Q: The target is a DUF2283 domain-containing protein from Corynebacterium.

Target sequence: MNTQETKPFDIETAYIKVNNNYVEYSVAINENVIAELDDEDTLVGVKLLSVKEIPSFEEIESHVDINWDDEETLERGLWRVGFCIRLQKAVALAKEINNSPPPNNAGEDFVNIIHV

Starting minibinder sequence: SPRDYSKFRFVARRTKKAVILDFRAQHARLGDVLLVRVRLEDSNDVEIRTFEPDDNGDPVLVGREFYNLN

Predicted complex (target, then binder):
Amino acid sequence: MNTQETKPFDIETAYIKVNNNYVEYSVAINENVIAELDDEDTLVGVKLLSVKEIPSFEEIESHVDINWDDEETLERGLWRVGFCIRLQKAVALAKEINNSPPPNNAGEDFVNIIHV
Amino acid sequence: SPRDYSKFRFVARRTKKAVILDFRAQHARLGDVLLVRVRLEDSNDVEIRTFEPDDNGDPVLVGREFYNLN
Repeated sequence: MNTQETKPFDIETAYIKVNNNYVEYSVAINENVIAELDDEDTLVGVKLLSVKEIPSFEEIESHVDINWDDEETLERGLWRVGFCIRLQKAVALAKEINNSPPPNNAGEDFVNIIHV
Repeated sequence: SPRDYSKFRFVARRTKKAVILDFRAQHARLGDVLLVRVRLEDSNDVEIRTFEPDDNGDPVLVGREFYNLN
């Protein structure tokens, strides 16, 4: 098993590719989000310079044309990036729980709910 | 569709050997579904199981990944 591969909870930047078209040029949607466009001025991919600010689908769609066939791919990519950040927080909390001594009835399981 | 899901949350529990985190969501059609299970053993060994709900909302395992945090 190779333990040095990128973990989903260690990402800092992201790229979401929505089709295999040639990237003709790029435009900045904002300080964090760069859209890559083909020769038809349609989205090929989205670069996130920081995963701490994830744009909504609607924010991207309001700035660039997206082929309707690619909309689900973009939404899945955005969701996946958000999940990785939630996972980072959850793993950190799990480690903290694991390092804490259990209560006096240590043979019993605990249930905590973490809303994200 | 990602838009069918809402109310994302982790539900954490501790067993004798592990901390388990279930990533759950509300599916518009299928109700409460399990999407991911994270199991942390020995403070460093992480197993991530990824699920897709079937037509009844039951989890179907579609991926397993293993990591060591050291």

All structures and binding outcomes here are computed predictions, not measurements. What does the binder mutation R14->K do?

A: It is predicted to be neutral, so the starting design remains the parent. R14, on the binder's first strand, lies against target I97 and hydrogen-bonds to the backbone of I97, N98 and S100. Lysine instead touches and hydrogen-bonds to N98, suggesting that another long, positive donor can serve here.

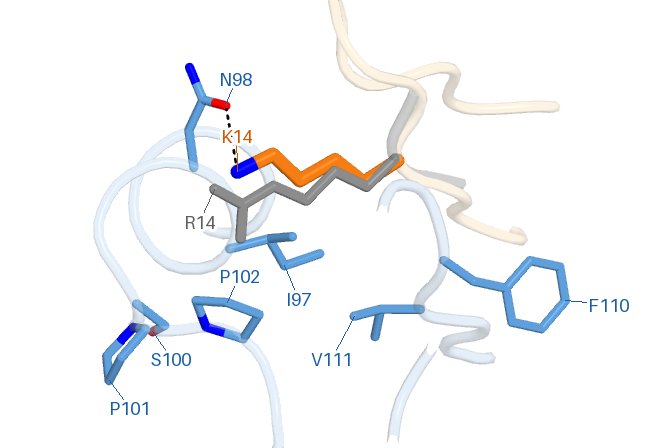
R14->K, with the old side chain in gray, the new one in orange and target residues, including I97, N98 and S100, in blue. These views use one predicted model apiece and draw its polar contacts as dashes; some don't hold up in repeat predictions, and the text doesn't count them.

Q: What about R14->H?

A: Predicted affinity is lower. The variant cannot be placed reliably on the target, so its contacts are unknown. Histidine, shorter and mostly uncharged, may not reach the groups that arginine and lysine do.

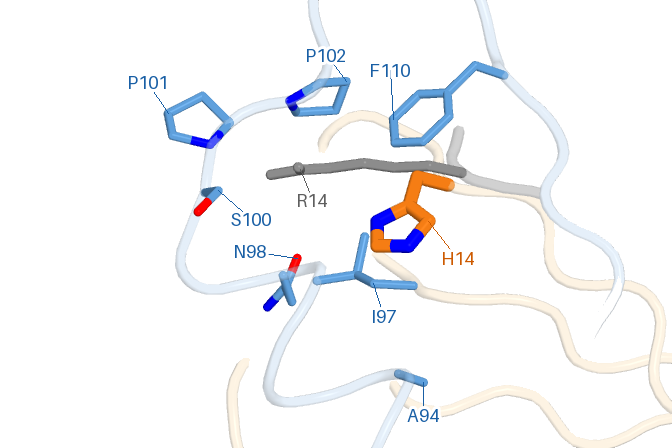
R14->H beside target I97, N98 and S100.

Q: And R14->I?

A: This is predicted to be damaging, again without a dependable bound structure. Isoleucine's side chain cannot donate hydrogen bonds, a plausible handicap at this helix end on the target. The parent keeps R14.

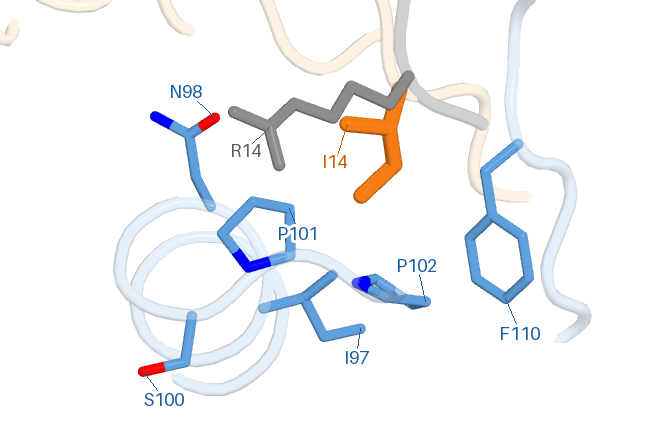
R14->I with target I97, N98 and S100.

Q: How does V36->I fare?

A: It is predicted to be tolerated. On the third strand, valine touches target F83, and isoleucine reaches L87 as well. Binder T50 gains contact with F83 while binder F23 loses it, so the packing seems merely redistributed. The parent is unchanged.

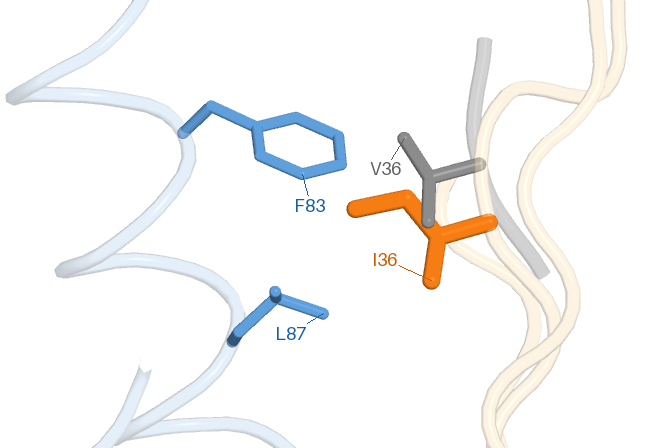
V36->I next to target F83 and L87.

Q: What happens with P2->L/F10->L?

A: The pair is predicted to be deleterious and is dropped. In the parent, loop residue P2 only grazes target E75, whereas F10 on the first strand contacts target R86, A90, I114 and V116 and shares a backbone hydrogen bond with I114. The variant has no trustworthy placement, and this step cannot assign blame to either mutation.

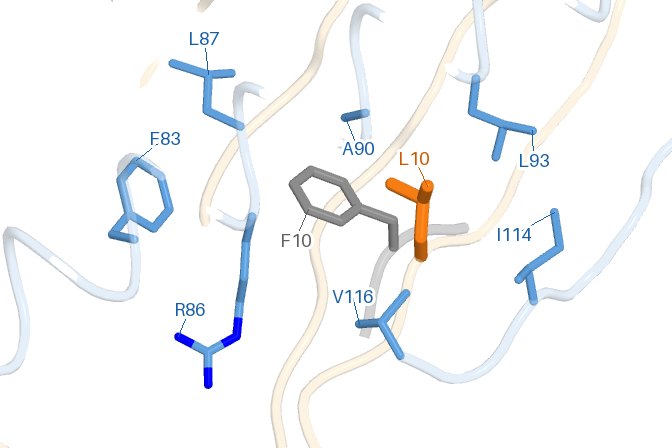
F10->L among target R86, A90, I114 and V116.

Q: What does L21->V do?

A: Predicted affinity is much higher, and this becomes the parent. On the second strand, leucine rests on target A90 and A94; valine keeps both and adds L93. Binder F10 also gains target K89 and L93, and binder Y5 gains W79. The shorter side chain probably lets the sheet settle more closely over this alanine-bearing face of the target helix.

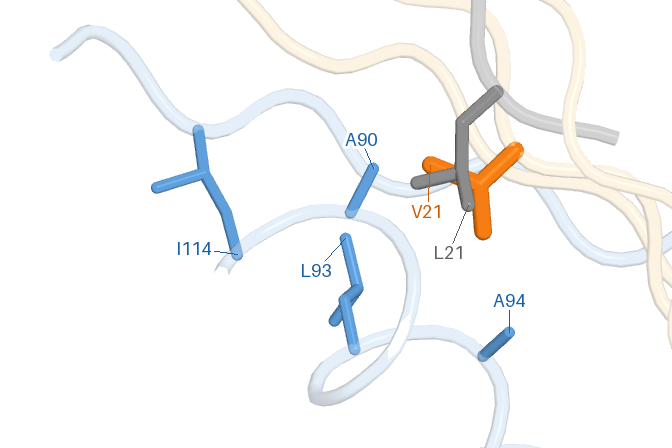
L21->V facing target A90, L93 and A94.

Q: How about N68->Y?

A: The step is predicted to be neutral and is not carried forward. N68, on the fifth strand, hardly meets target K7, and tyrosine finds no consistent partner, as might be expected at the interface's edge.

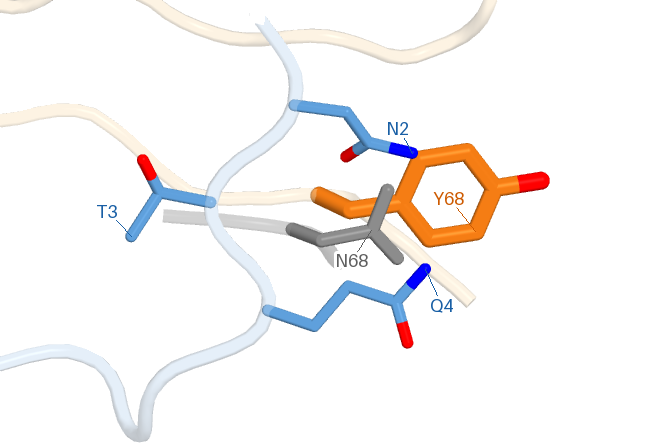
N68->Y with target N2, T3 and Q4.

Q: And V19->M?

A: It is predicted to be damaging, so V19 stays. This second-strand valine sits against target A94, I97 and N98, whereas methionine meets V91, A94 and K95, and the binder shifts. Binder F10 gains target F83 and L87, and binder V38 gains L87, but binder P2 and Y5 leave W79 and binder R3 loses its salt bridge to E75. The longer side chain seems to fit only by displacing the binder.

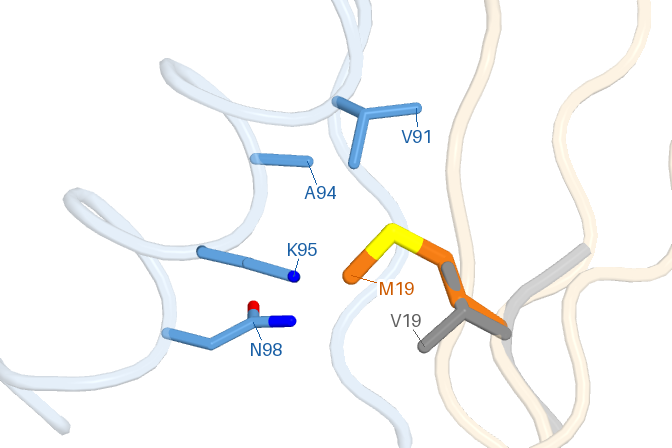
V19->M near target V91, A94 and K95, with the old binder overlaid on the new pose.

Q: What does P2->L do alone?

A: It is predicted to be tolerated, and the parent keeps proline. P2 now touches target W79, and leucine adds R76 without evident benefit. Since this parent carries V21, the result does not settle what happened in the earlier pair.

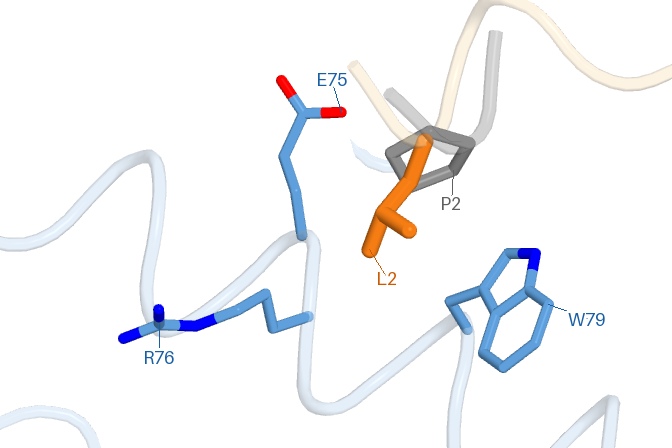
P2->L beside target E75, R76 and W79.

Q: What about Y5->M?

A: Predicted affinity is about the same, and Y5 stays. The loop tyrosine leans on target W79, while methionine makes no lasting contact, so that aromatic pairing appears dispensable.

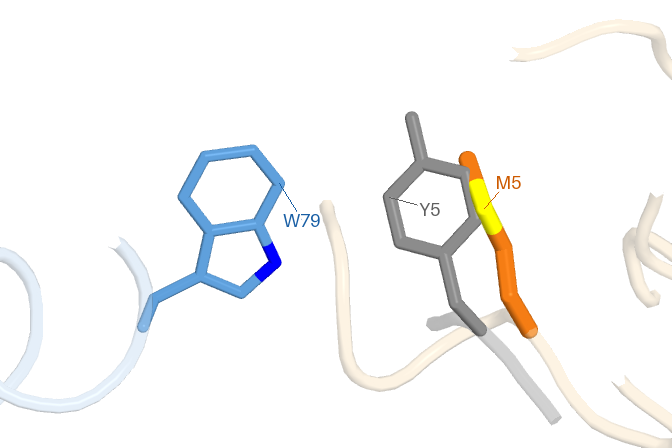
Y5->M with target W79.

Q: How does A12->L fare?

A: The mutation is predicted to be deleterious and is set aside. A12, on the first strand, makes a backbone hydrogen bond with target N112. Leucine touches target L93 and I97, but that bond is gone, as is the contact between binder V21 and L93. The added bulk may pry the paired strands apart, costing more than the new hydrophobic contact returns.

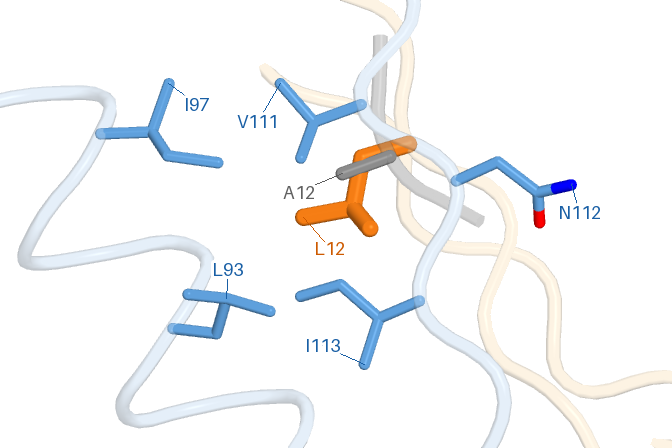
A12->L among target L93, I97 and N112.

Q: What comes of P2->F/F8->L?

A: Together they are predicted to be neutral, leaving the parent as it is. Phenylalanine at binder position 2 adds target E75 and R76 to W79. Leucine at loop position 8 gives up packing against target W79 and V116, but retains R86 and the backbone hydrogen bond to V116. Gains and losses may cancel, or both may matter little.

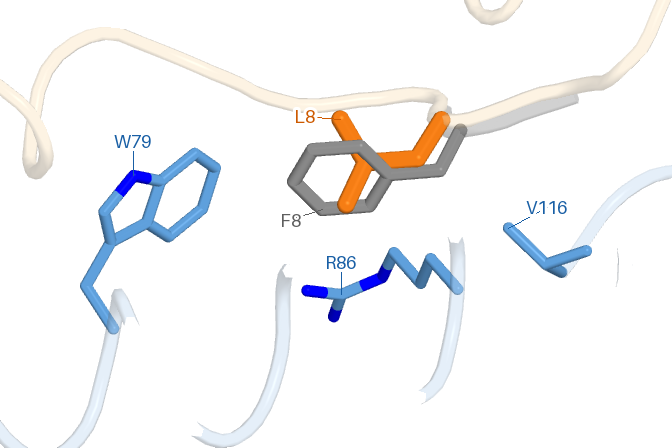
F8->L near target W79, R86 and V116.

Q: And R14->W?

A: Predicted affinity is far lower, so R14 remains. In this parent it hydrogen-bonds to the backbone of target I97 and S100, lies against I97 and P102, and pairs its own backbone with F110. The tryptophan variant yields no reliable arrangement. Taken with lysine, histidine and isoleucine, this suggests a need for a long, flexible, positive side chain.

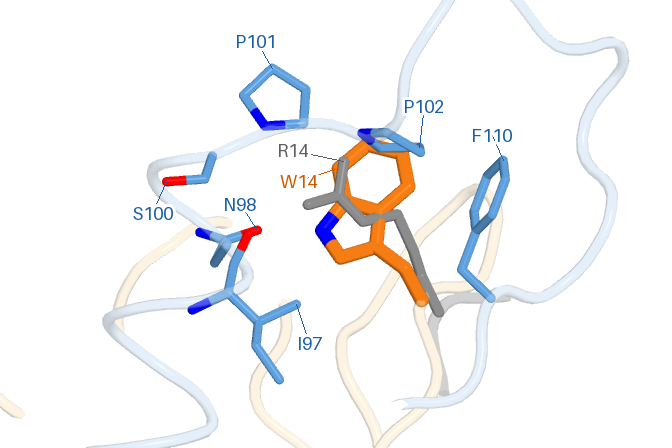
R14->W beside target I97, S100, P102 and F110.

Q: What does F10->L do alone?

A: It is predicted to be beneficial and joins L21->V in the parent. Leucine keeps target K89, A90 and L93 and the backbone bond to I114, while releasing R86 and V116. Binder F23 gains target L87 and A90, and binder F8 gains K89, although binder P2 and F8 lose W79. A smaller hydrophobic group may let its neighbors approach the helix. The earlier pair also contained this mutation, but alongside L2 and L21, so its effect appears to depend on context.

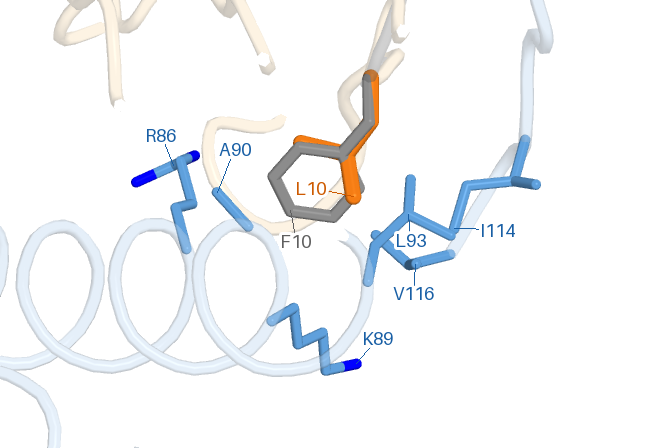
F10->L with target K89, A90, L93 and I114.

Q: How about F23->L/V36->A?

A: This step is predicted to be advantageous, and both mutations enter the parent. On the second strand, L23 keeps target F83 and R86 but lacks the ring's contacts with L87 and A90. A36 touches target F83, as valine does. Binder P2 gains R76 and W79, and binder L10 gains V116, while binder F8, A25 and H27 lose target K89, F83 and E75, respectively. Less crowding around F83 is a plausible cause, but neither mutation can be credited separately.

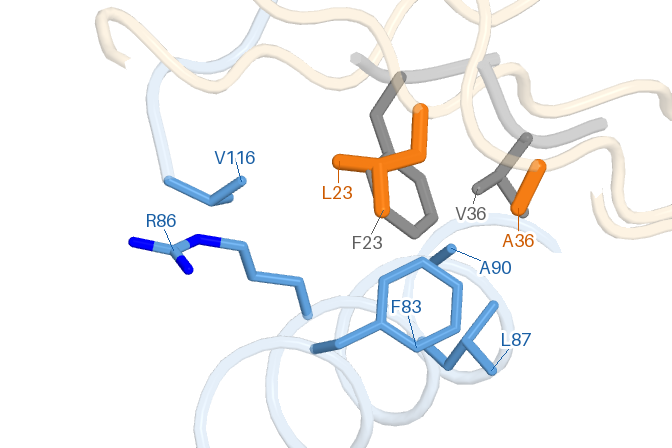
F23->L/V36->A around target F83, R86 and L87.

Q: What happens with D42->P?

A: It is predicted to be tolerated but is not retained. Either loop residue just brushes target N98, and a new backbone hydrogen bond from binder E41 to N98 brings no clear advantage.

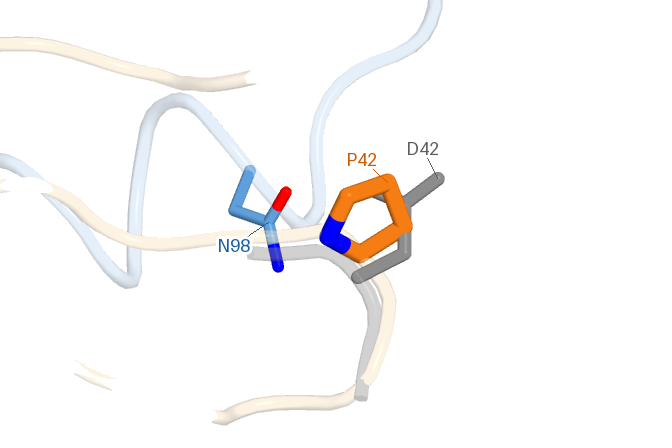
D42->P near target N98.

Q: And A36->R?

A: Predicted affinity is lower, so A36 stays. Arginine extends beyond target F83 to L87, and binder L35 gains F83, but binder T50 loses F83 and binder L69 loses V91. Isoleucine reaches the same two target residues harmlessly in an earlier parent, so arginine's charge or length is the likely problem on this hydrophobic patch.

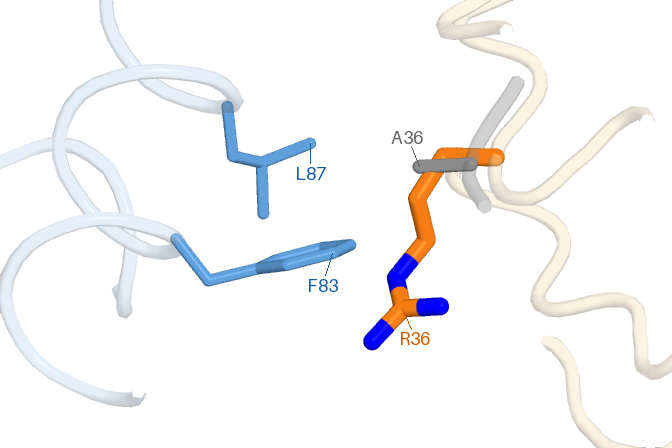
A36->R against target F83 and L87.

Q: What does N44->Y/Y67->D do?

A: The pair is predicted to be neutral, and the parent stands. On the fourth strand, N44 scarcely reaches target N98, and tyrosine holds no stable contact. On the fifth, Y67 lies against target K7, P8 and F9; aspartate keeps K7 and forms salt bridges with K7 and K95. Binder V38, I48 and E65 gain target A90, V91 and P8, respectively, while binder L69 loses F9 and V91. Charge pairing may compensate for the lost aromatic packing.

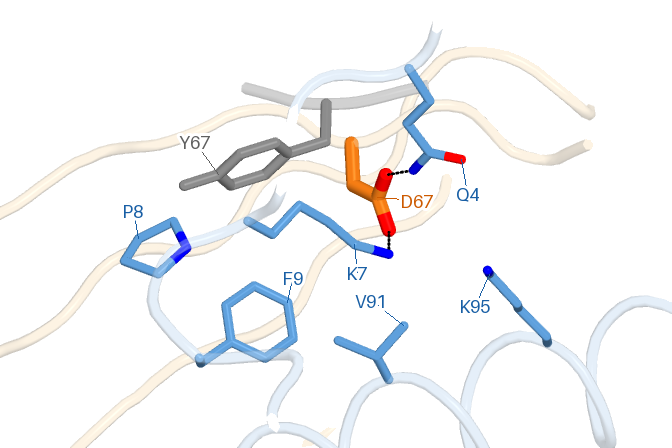
Y67->D among target K7, P8, F9 and K95.

Q: Which design ranks best overall?

A: The one carrying F10->L/L21->V/F23->L/V36->A. Its predicted affinity is much higher than the starting design's, and its interface is modelled with confidence.

Its sequence: SPRDYSKFRLVARRTKKAVIVDLRAQHARLGDVLLARVRLEDSNDVEIRTFEPDDNGDPVLVGREFYNLN

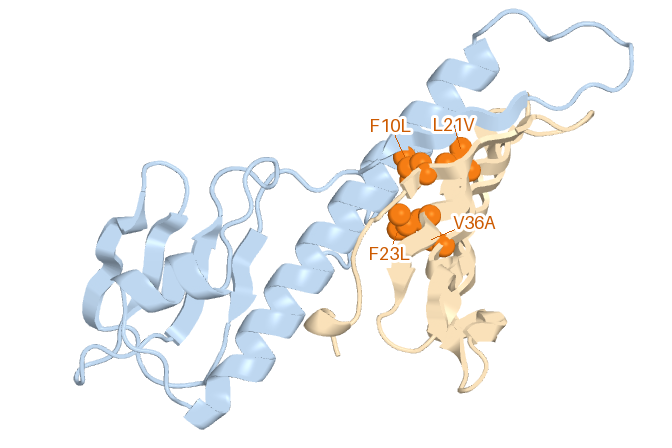
The whole complex, with the target in pale blue, the binder in pale orange and the side chains that differ from the start as orange spheres.

Q: What does this target want from a binder?

A: The predictions favor a sheet that pairs with the target's C-terminal strand and lies close against its helix. Binder positions 8, 10, 12 and 13 make backbone hydrogen bonds to target V116, I114, N112 and F110. Over the helix, from target F83 to N98, they favor modest hydrophobic side chains: valine at binder position 21 above all, valine at 19, alanine at 12, leucine at 10 in the V21 background, and leucine at 23 together with alanine at 36. At the helix end, binder position 14 does best with arginine or lysine.

They disfavor extra bulk at binder positions 12 and 19, arginine at 36, and histidine, isoleucine or tryptophan at 14. Peripheral positions such as 2, 5, 42 and 68 accept the single mutations tried without predicted gain. On this target, a close fit appears to count for more than a larger side chain reaching additional residues.